Scientist: The target is a DUF1878 domain-containing protein from Acetivibrio clariflavus.

Target sequence: MDLLEYKIKLLHTIVTGMEGYNHSFFSFVIDHNITEEQTGIIMKALTLLKDRLTDGKVSEEIGEVMEGNSKHLKMLDKAALPSFTDFKEFSQALLGDEINPEYLLKSIYMQNIHKELCEYLLKDLKK

Starting binder: MSLFDFLENASGPDFRLYHLIMFLYSEDQITKEELIQLFRALQKAEDEEEARSIFRDFLEKVESR

The predicted pose of the binder on its target:
């Protein structure tokens, strides 16, 4: 029942927060049994990568509030532009090899989550 | 115990409110400064009840627009 309760709570959060909302990332999460904790880590990872895209590094303030003790998030704290390889390695470390990083990233993009970052990473993938 | 340790390890309502904030930021509904200020306020909270009050007040401000 914990999985069903999580899915219901996730959908409730979606409905209460958004107009014109689509559901591709949350559908991906549901379909691949990505946990609530993993979802949070994914969202934090995108924030770190967004900072790298805009500022060339993770700002000290964002690093302080987002990373905690997470080894998965610390691996992304680099003073460089983000790349699809960064996202792929993060995804494999957090979720394992069974989850396709490109499909995950596309689901995030289609749900309008950090659109500019997702476009950049998807273009980097094509290189 | 820091509030960030609590929020990262929590499996209850506080973790889900944390998710909502991250999604709001991801869609430009709140600014980077608002995100940082919220988390810093949460770090100063003395207990879970104060942390929940800080989250609730923040969300009400965002919803009121």
């Amino acid at each position: 029942m914990d999985l069903l309760e999580y899915k219901i709570k996730l959908l409730h959060t979606i409905v209460t927060g958004m107009e014109g909302y689509n559901h591709s990332f949350f559908s991906f999460v549901i379909d691949h049994n990505i946990t609530e904790e993993q979802t949070g880590i994914i969202m934090k990872a995108l924030t770190l990568l967004k900072d790298r895209l805009t500022d060339g590094k993770v700002s000290e303030e964002i690093g302080e509030v987002m990373e905690g003790n997470s080894k998965h998030l610390k691996m992304l704290d680099k003073a460089a532009l983000p790349s699809f390889t960064d996202f792929k390695e993060f995804s494999q470390a957090l979720l394992g090899d069974e989850i396709n990083p490109e499909y995950l990233l596309k689901s995030i993009y289609m749900q309008n989550i950090h659109k500019e970052l997702c476009e950049y990473l998807l273009k980097d993938l094509k290189k | 115990m820091s509030l960030f340790d609590f929020l990262e390890n929590a499996s209850g309502p506080d973790f889900r409110l944390y998710h909502l904030i991250m999604f709001l930021y991801s869609e430009d509904q709140i600014t980077k400064e608002e995100l940082i200020q919220l988390f810093r306020a949460l770090q100063k909270a003395e207990d879970e009840e104060e942390a929940r009050s800080i989250f609730r007040d923040f969300l009400e401000k965002v919803e009121s627009r």

Colleague: All structures and binding effects here are computational predictions, with no experimental measurements behind them.

Scientist: The first round mutates the binder from D to Y at position 28 and R to Q at 40. D28, in a loop, grazes target K50, while R40, in helix 3, grazes target E61 and E64. Could this tighten the hold?

Colleague: No, a looser hold is predicted, with no reliable pose. Both mutations remove a charge near an opposite one, which may matter even at the interface's edge.

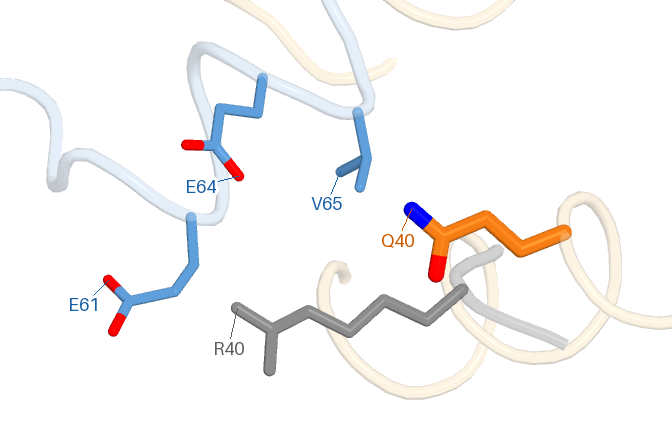
R to Q at 40, overlaid on the parent pose near E61, E64 and V65, with the old side chain gray, the new orange and target residues blue. Here and below, any dashes link polar atoms that lie close in one sampled model; a bond that most other predictions lack is treated as absent in the text.

Scientist: Binder R16 brushes target E36, and Y25, in helix 2, rests on target T47 and H114. Does R to S at 16 with Y to N at 25 favour binding?

Colleague: It disfavours predicted binding, and placement becomes uncertain. Small polar residues probably cannot replace the ring's surface or arginine's charge, though their effects aren't separable.

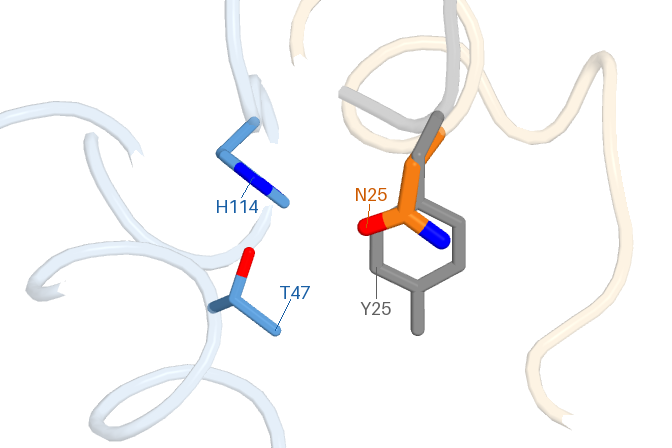
Y to N at 25, with target T47 and H114.

Scientist: Binder H19 lies against target E36, T39 and G40, hydrogen-bonding to the backbone. Binder K32 forms salt bridges with target D51 and D55 and touches I62. Does H to L at 19 with K to L at 32 weaken or strengthen the grip?

Colleague: It weakens the modelled grip, leaving no dependable pose. Leucine's side chain offers neither hydrogen bonds nor charge, a likely cost.

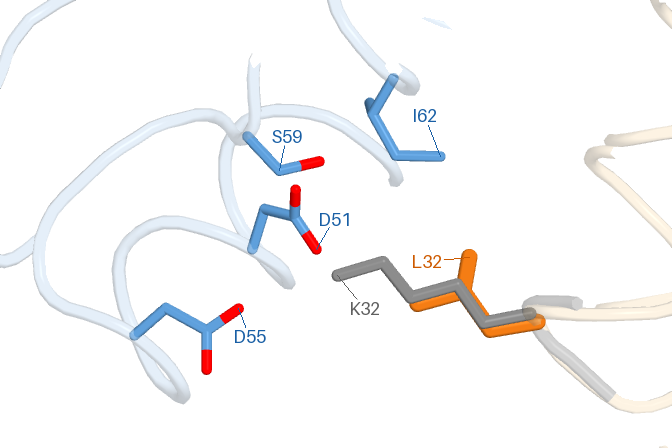
K to L at 32, overlaid on the parent pose near target D51, D55 and I62.

Scientist: Could D to Y at 28 alone, beside target K50, tighten the hold?

Colleague: No, the predicted hold is looser and the pose unresolved. This mutation is costly by itself, perhaps through lost charge or altered loop geometry.

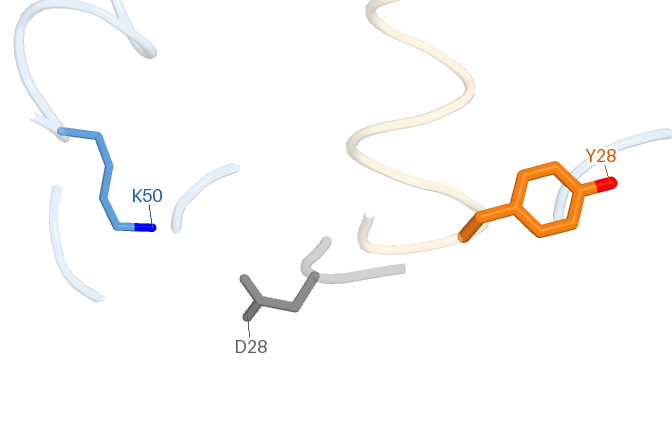
D to Y at 28, overlaid on the parent pose near target K50.

Scientist: Binder S26, in helix 2, sits against target I113 and H114, with a backbone-to-backbone hydrogen bond to H114. Does S to A at 26 favour binding?

Colleague: It strongly favours predicted binding, and this becomes the parent sequence. Alanine keeps the same contacts. It probably stabilises the helix and avoids burying a hydroxyl, while staying small enough for the backbones to meet.

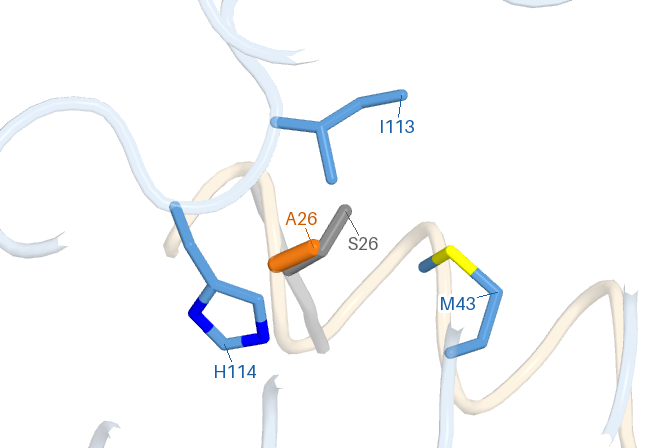
S to A at 26, with target M43, I113 and H114.

Scientist: In helix 3, binder L35 touches target M66, and I36 touches target E61 and I62. What do L to D at 35 and I to E at 36 do to the grip?

Colleague: They greatly weaken it in the prediction, and no trustworthy pose emerges. Acids likely suit this greasy patch poorly, and target E61 may repel them.

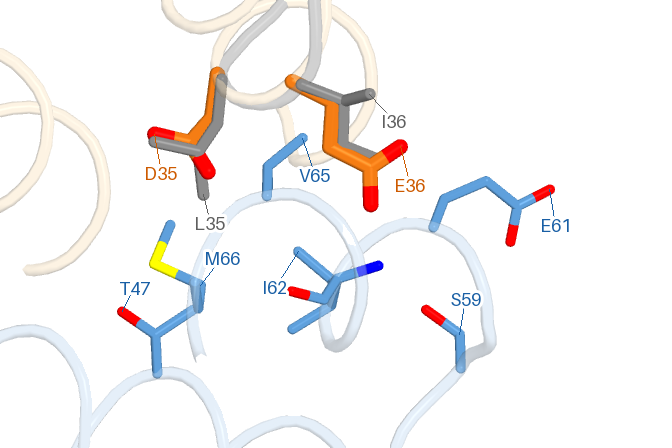
L to D at 35 and I to E at 36, overlaid on the parent pose near target E61, I62 and M66.

Scientist: Binder R16 now forms a salt bridge with target E36, and M22 lies against target G40, M43 and K44. Could R to N at 16 with M to E at 22 tighten the hold?

Colleague: No, the computed hold stays similar, so the parent stands. N16 only grazes target E36, while E22 still touches M43 and pairs with K44. One salt bridge may compensate for the other.

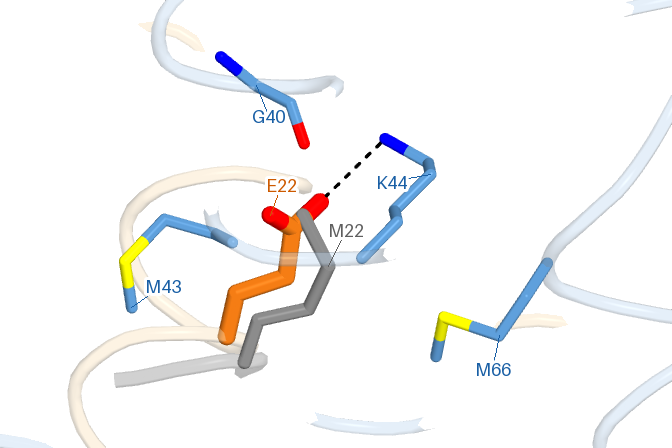
M to E at 22, with target G40, M43 and K44.

Scientist: Binder F23 nestles against target F26, M43 and I113, and Y25 against T47 and H114. How about F to Y at 23 with Y to W at 25?

Colleague: That strongly disfavours predicted binding, with no settled pose. A hydroxyl among hydrophobic residues or an oversized ring could be responsible.

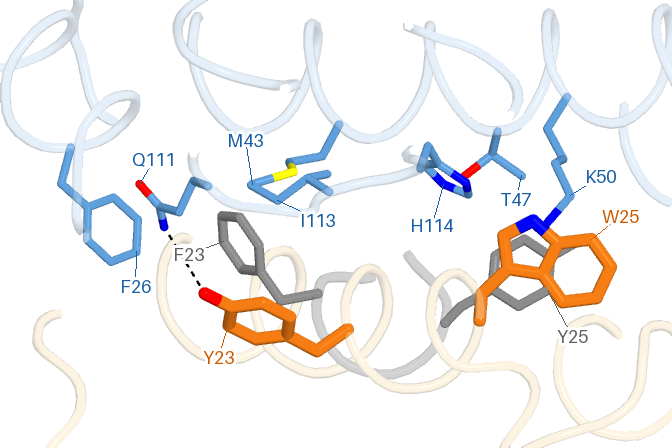
F to Y at 23 and Y to W at 25, with target F26, M43, T47, I113 and H114.

Scientist: Take F to L at 23, in that same pocket, with E to H at 27, where the glutamate skims target Q111 and N112. Weaker or stronger?

Colleague: Stronger, by prediction, and both mutations enter the parent sequence. L23 keeps target M43 and I113. H27 lies against target Y21 and N112, hydrogen-bonding to Y21 and the N112 backbone. Binder F6 also gains target Y21, and H19 gains M43. Histidine's bonds may explain the improvement, but leucine could contribute.

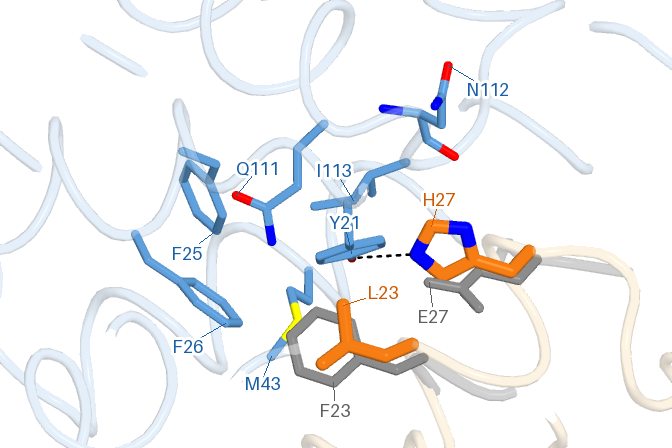
F to L at 23 and E to H at 27, with target Y21, M43, N112 and I113.

Scientist: In helix 1, binder A10 touches target T13, and P13 grazes target K9. Could A to L at 10 with P to N at 13 tighten the hold?

Colleague: Yes, a tighter hold is predicted, and both carry forward. L10 stays on target T13, while N13 brushes K9 and H12. Such similar contacts explain little; leucine may bury more surface, or losing proline may relax the backbone.

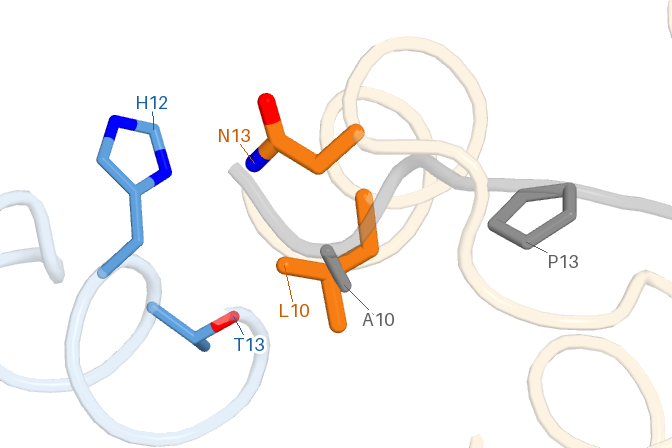
A to L at 10 and P to N at 13 near target H12 and T13, with the old binder overlaid on the new pose.

Scientist: Binder F15, in a loop, now rests on target L10 and F26, while E34 has no lasting target contact. Does F to H at 15 with E to Q at 34 favour binding?

Colleague: It disfavours binding in the model. H15 lies against target E36 instead, and Q34 makes no stable contact. Leaving the hydrophobic patch is the likely cost.

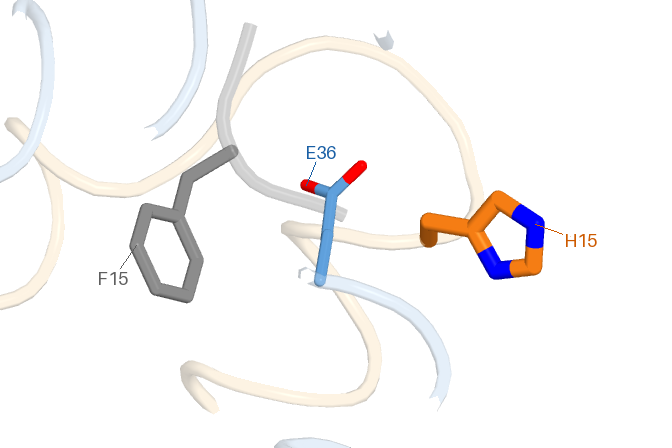
F to H at 15 from the paired mutation, near target E36, with the old binder overlaid on the new pose.

Scientist: Does F to H at 15 alone, from that same patch, weaken or strengthen the grip?

Colleague: It weakens the predicted grip greatly. The pose shifts and H15 finds no steady partner, suggesting that this site needs a nonpolar side chain. The contacts don't explain why the pair fares less badly.

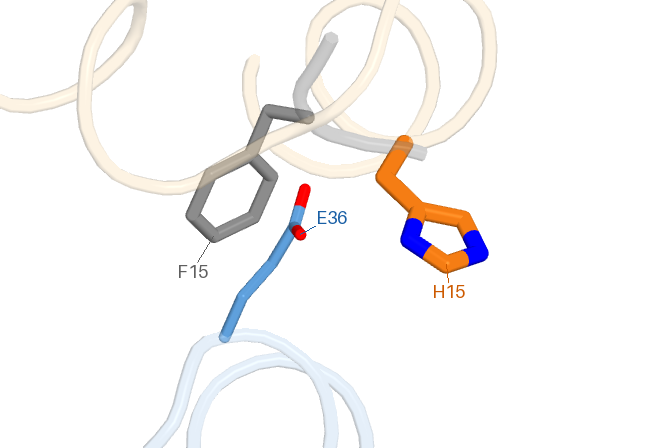
F to H at 15 alone, near target E36, with the old binder overlaid on the new pose.

Scientist: Binder H27 currently hydrogen-bonds to target Y21 and the Q111 backbone, and F39 covers target V65 and M66. Could H to S at 27 with F to M at 39 tighten the hold?

Colleague: No, the modelled hold is much looser. S27 merely brushes target N112, M39 keeps only V65, and binder helix 1 loses contacts too. Both replacements probably fill their sites less well.

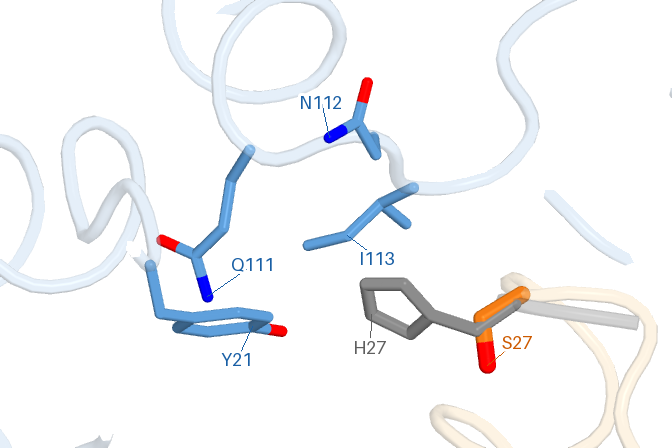
H to S at 27, with target Y21, Q111 and N112.

Scientist: Binder N9, in helix 1, has no consistent target contact. Does N to Y at 9 favour or disfavour binding?

Colleague: Neither, by prediction, so the parent stays. Y9 skims target H12 and T16, and binder L3 loses target Y21. The ring seems too peripheral to help.

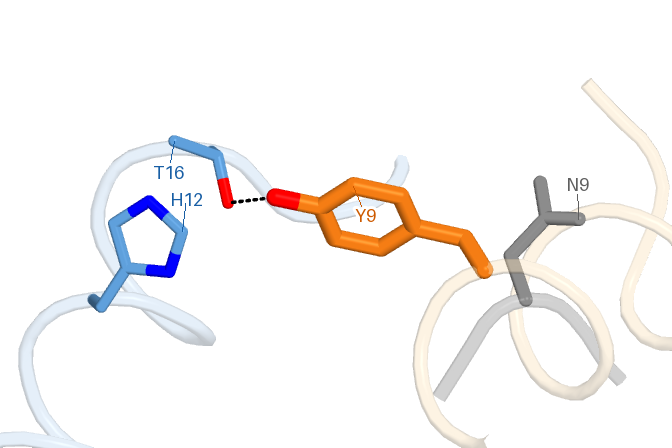
N to Y at 9, with target H12 and T16.

Scientist: Binder S2 grazes target M18, and L35 leans on target M66. What do S to N at 2 and L to I at 35 do to the grip?

Colleague: The computed grip is far weaker, with no credible pose. Isoleucine branches near the backbone and may fit the helix poorly, but N2 could also contribute.

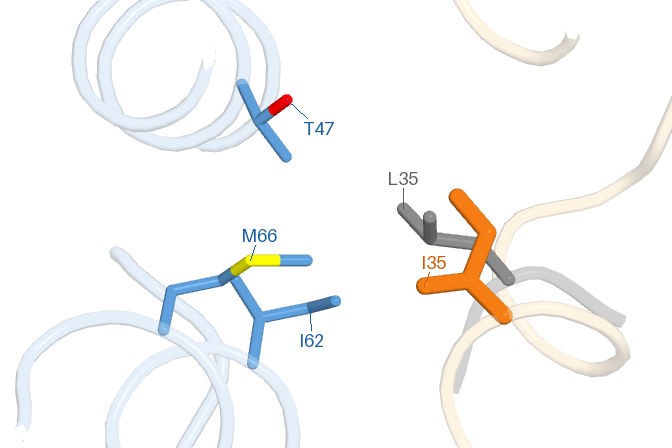
L to I at 35, with target T47, I62 and M66.

Scientist: Binder A26 adjoins target I113 and H114, and I36 meets E61 and I62. Could A to V at 26 with I to M at 36 tighten the hold?

Colleague: No, a much looser hold is predicted, and placement is uncertain. Valine may force the bonded backbones apart, though methionine's share is unknown.

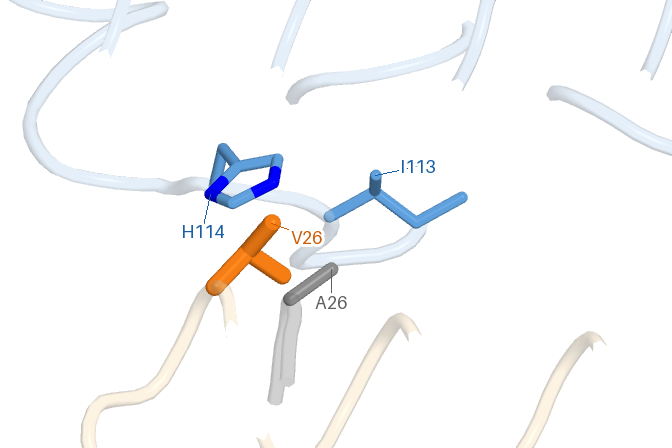
A to V at 26, overlaid on the parent pose near target I113 and H114.

Scientist: Does K to Q at 32, the binder lysine paired with target D51 and D55, favour binding?

Colleague: It strongly disfavours predicted binding, leaving no reliable pose. Glutamine is polar but neutral, so the positive charge appears important, consistent with the earlier leucine variant.

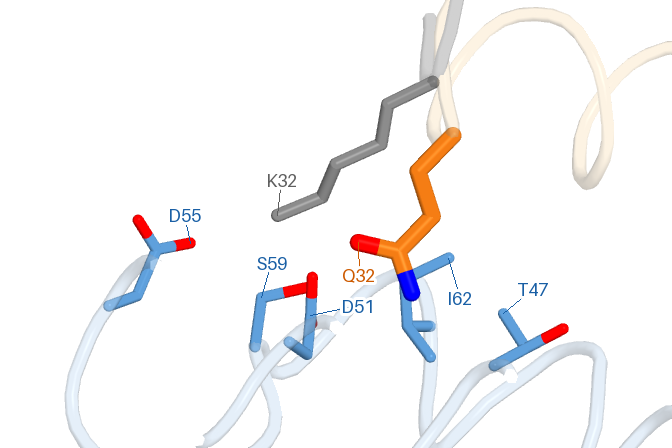
K to Q at 32, overlaid on the parent pose near target D51, D55 and I62.

Scientist: Binder H19 now sits against target E36, G40 and M43. Does H to M at 19 weaken or strengthen the grip?

Colleague: It weakens the modelled grip greatly. M19 touches target F26, T39 and M43 in a shifted pose, and binder F15 loses target L10. Histidine's flat, polar ring may position the helix as neither methionine nor leucine can.

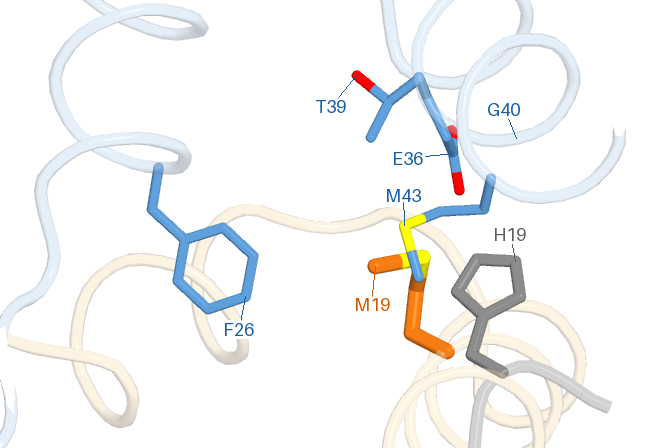
H to M at 19, with target F26, E36, T39, G40 and M43.

Scientist: Binder L23 touches target M43 and I113, and A26 touches I113 and H114. Could L to R at 23 with A to Q at 26 tighten the hold?

Colleague: No, the predicted hold is far looser, with no convincing pose. Charge in a hydrophobic pocket and bulk near the target backbone are both plausible causes.

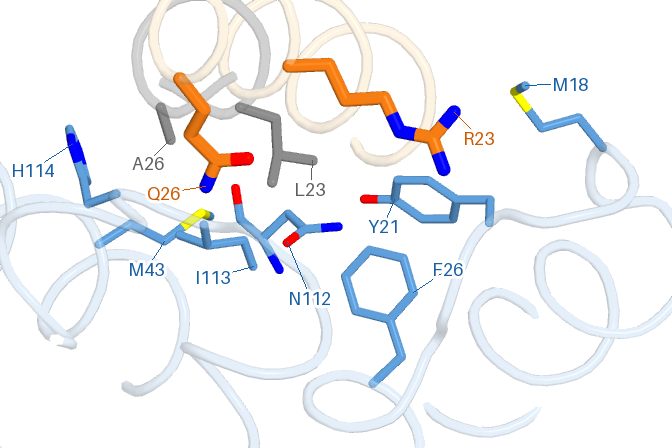
L to R at 23 and A to Q at 26, overlaid on the parent pose near target M43, I113 and H114.

Scientist: Which design is best overall?

Colleague: The parent sequence carrying L10, N13, L23, A26 and H27. Its interface is confidently modelled, and its predicted binding is far better than the starting binder's.

Final binder: MSLFDFLENLSGNDFRLYHLIMLLYAHDQITKEELIQLFRALQKAEDEEEARSIFRDFLEKVESR

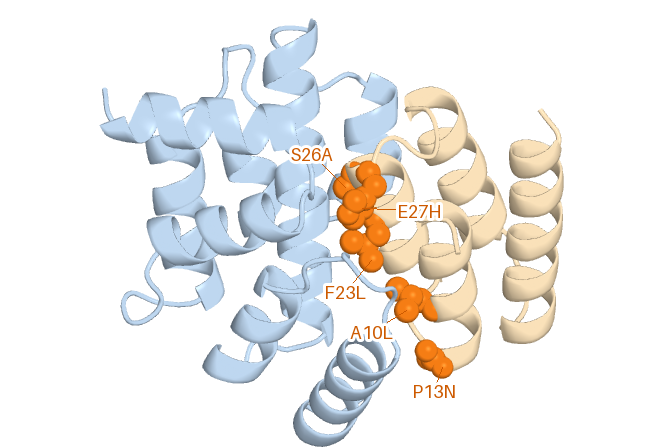
The final complex, with the target pale blue, the binder pale orange and side chains that differ from the start as orange spheres.

Scientist: What does this target want from a binder?

Colleague: The predictions favour tiny, nonpolar A26 against target I113 and H114, positive K32 beside D51 and D55, hydrophobic F15 on L10 and F26, and H19's polar ring near E36, G40 and M43. Single mutations support each of these, and also keeping binder D28.

Paired mutations, with less certainty, favour hydrophobic L23 on target M43 and I113, hydrogen-bonding H27 beside Y21, and aromatic Y25 on T47 and H114. They also support binder L35, I36 and F39 over the target's I62, V65 and M66, and binder L10 with N13 near target T13 and H12.

The predictions argue against bulk at binder position 26, a neutral residue at 32, and polar or charged replacements at 15, 23, 35 and 36. Even conservative swaps in helix 3 appear in designs predicted to bind much more weakly.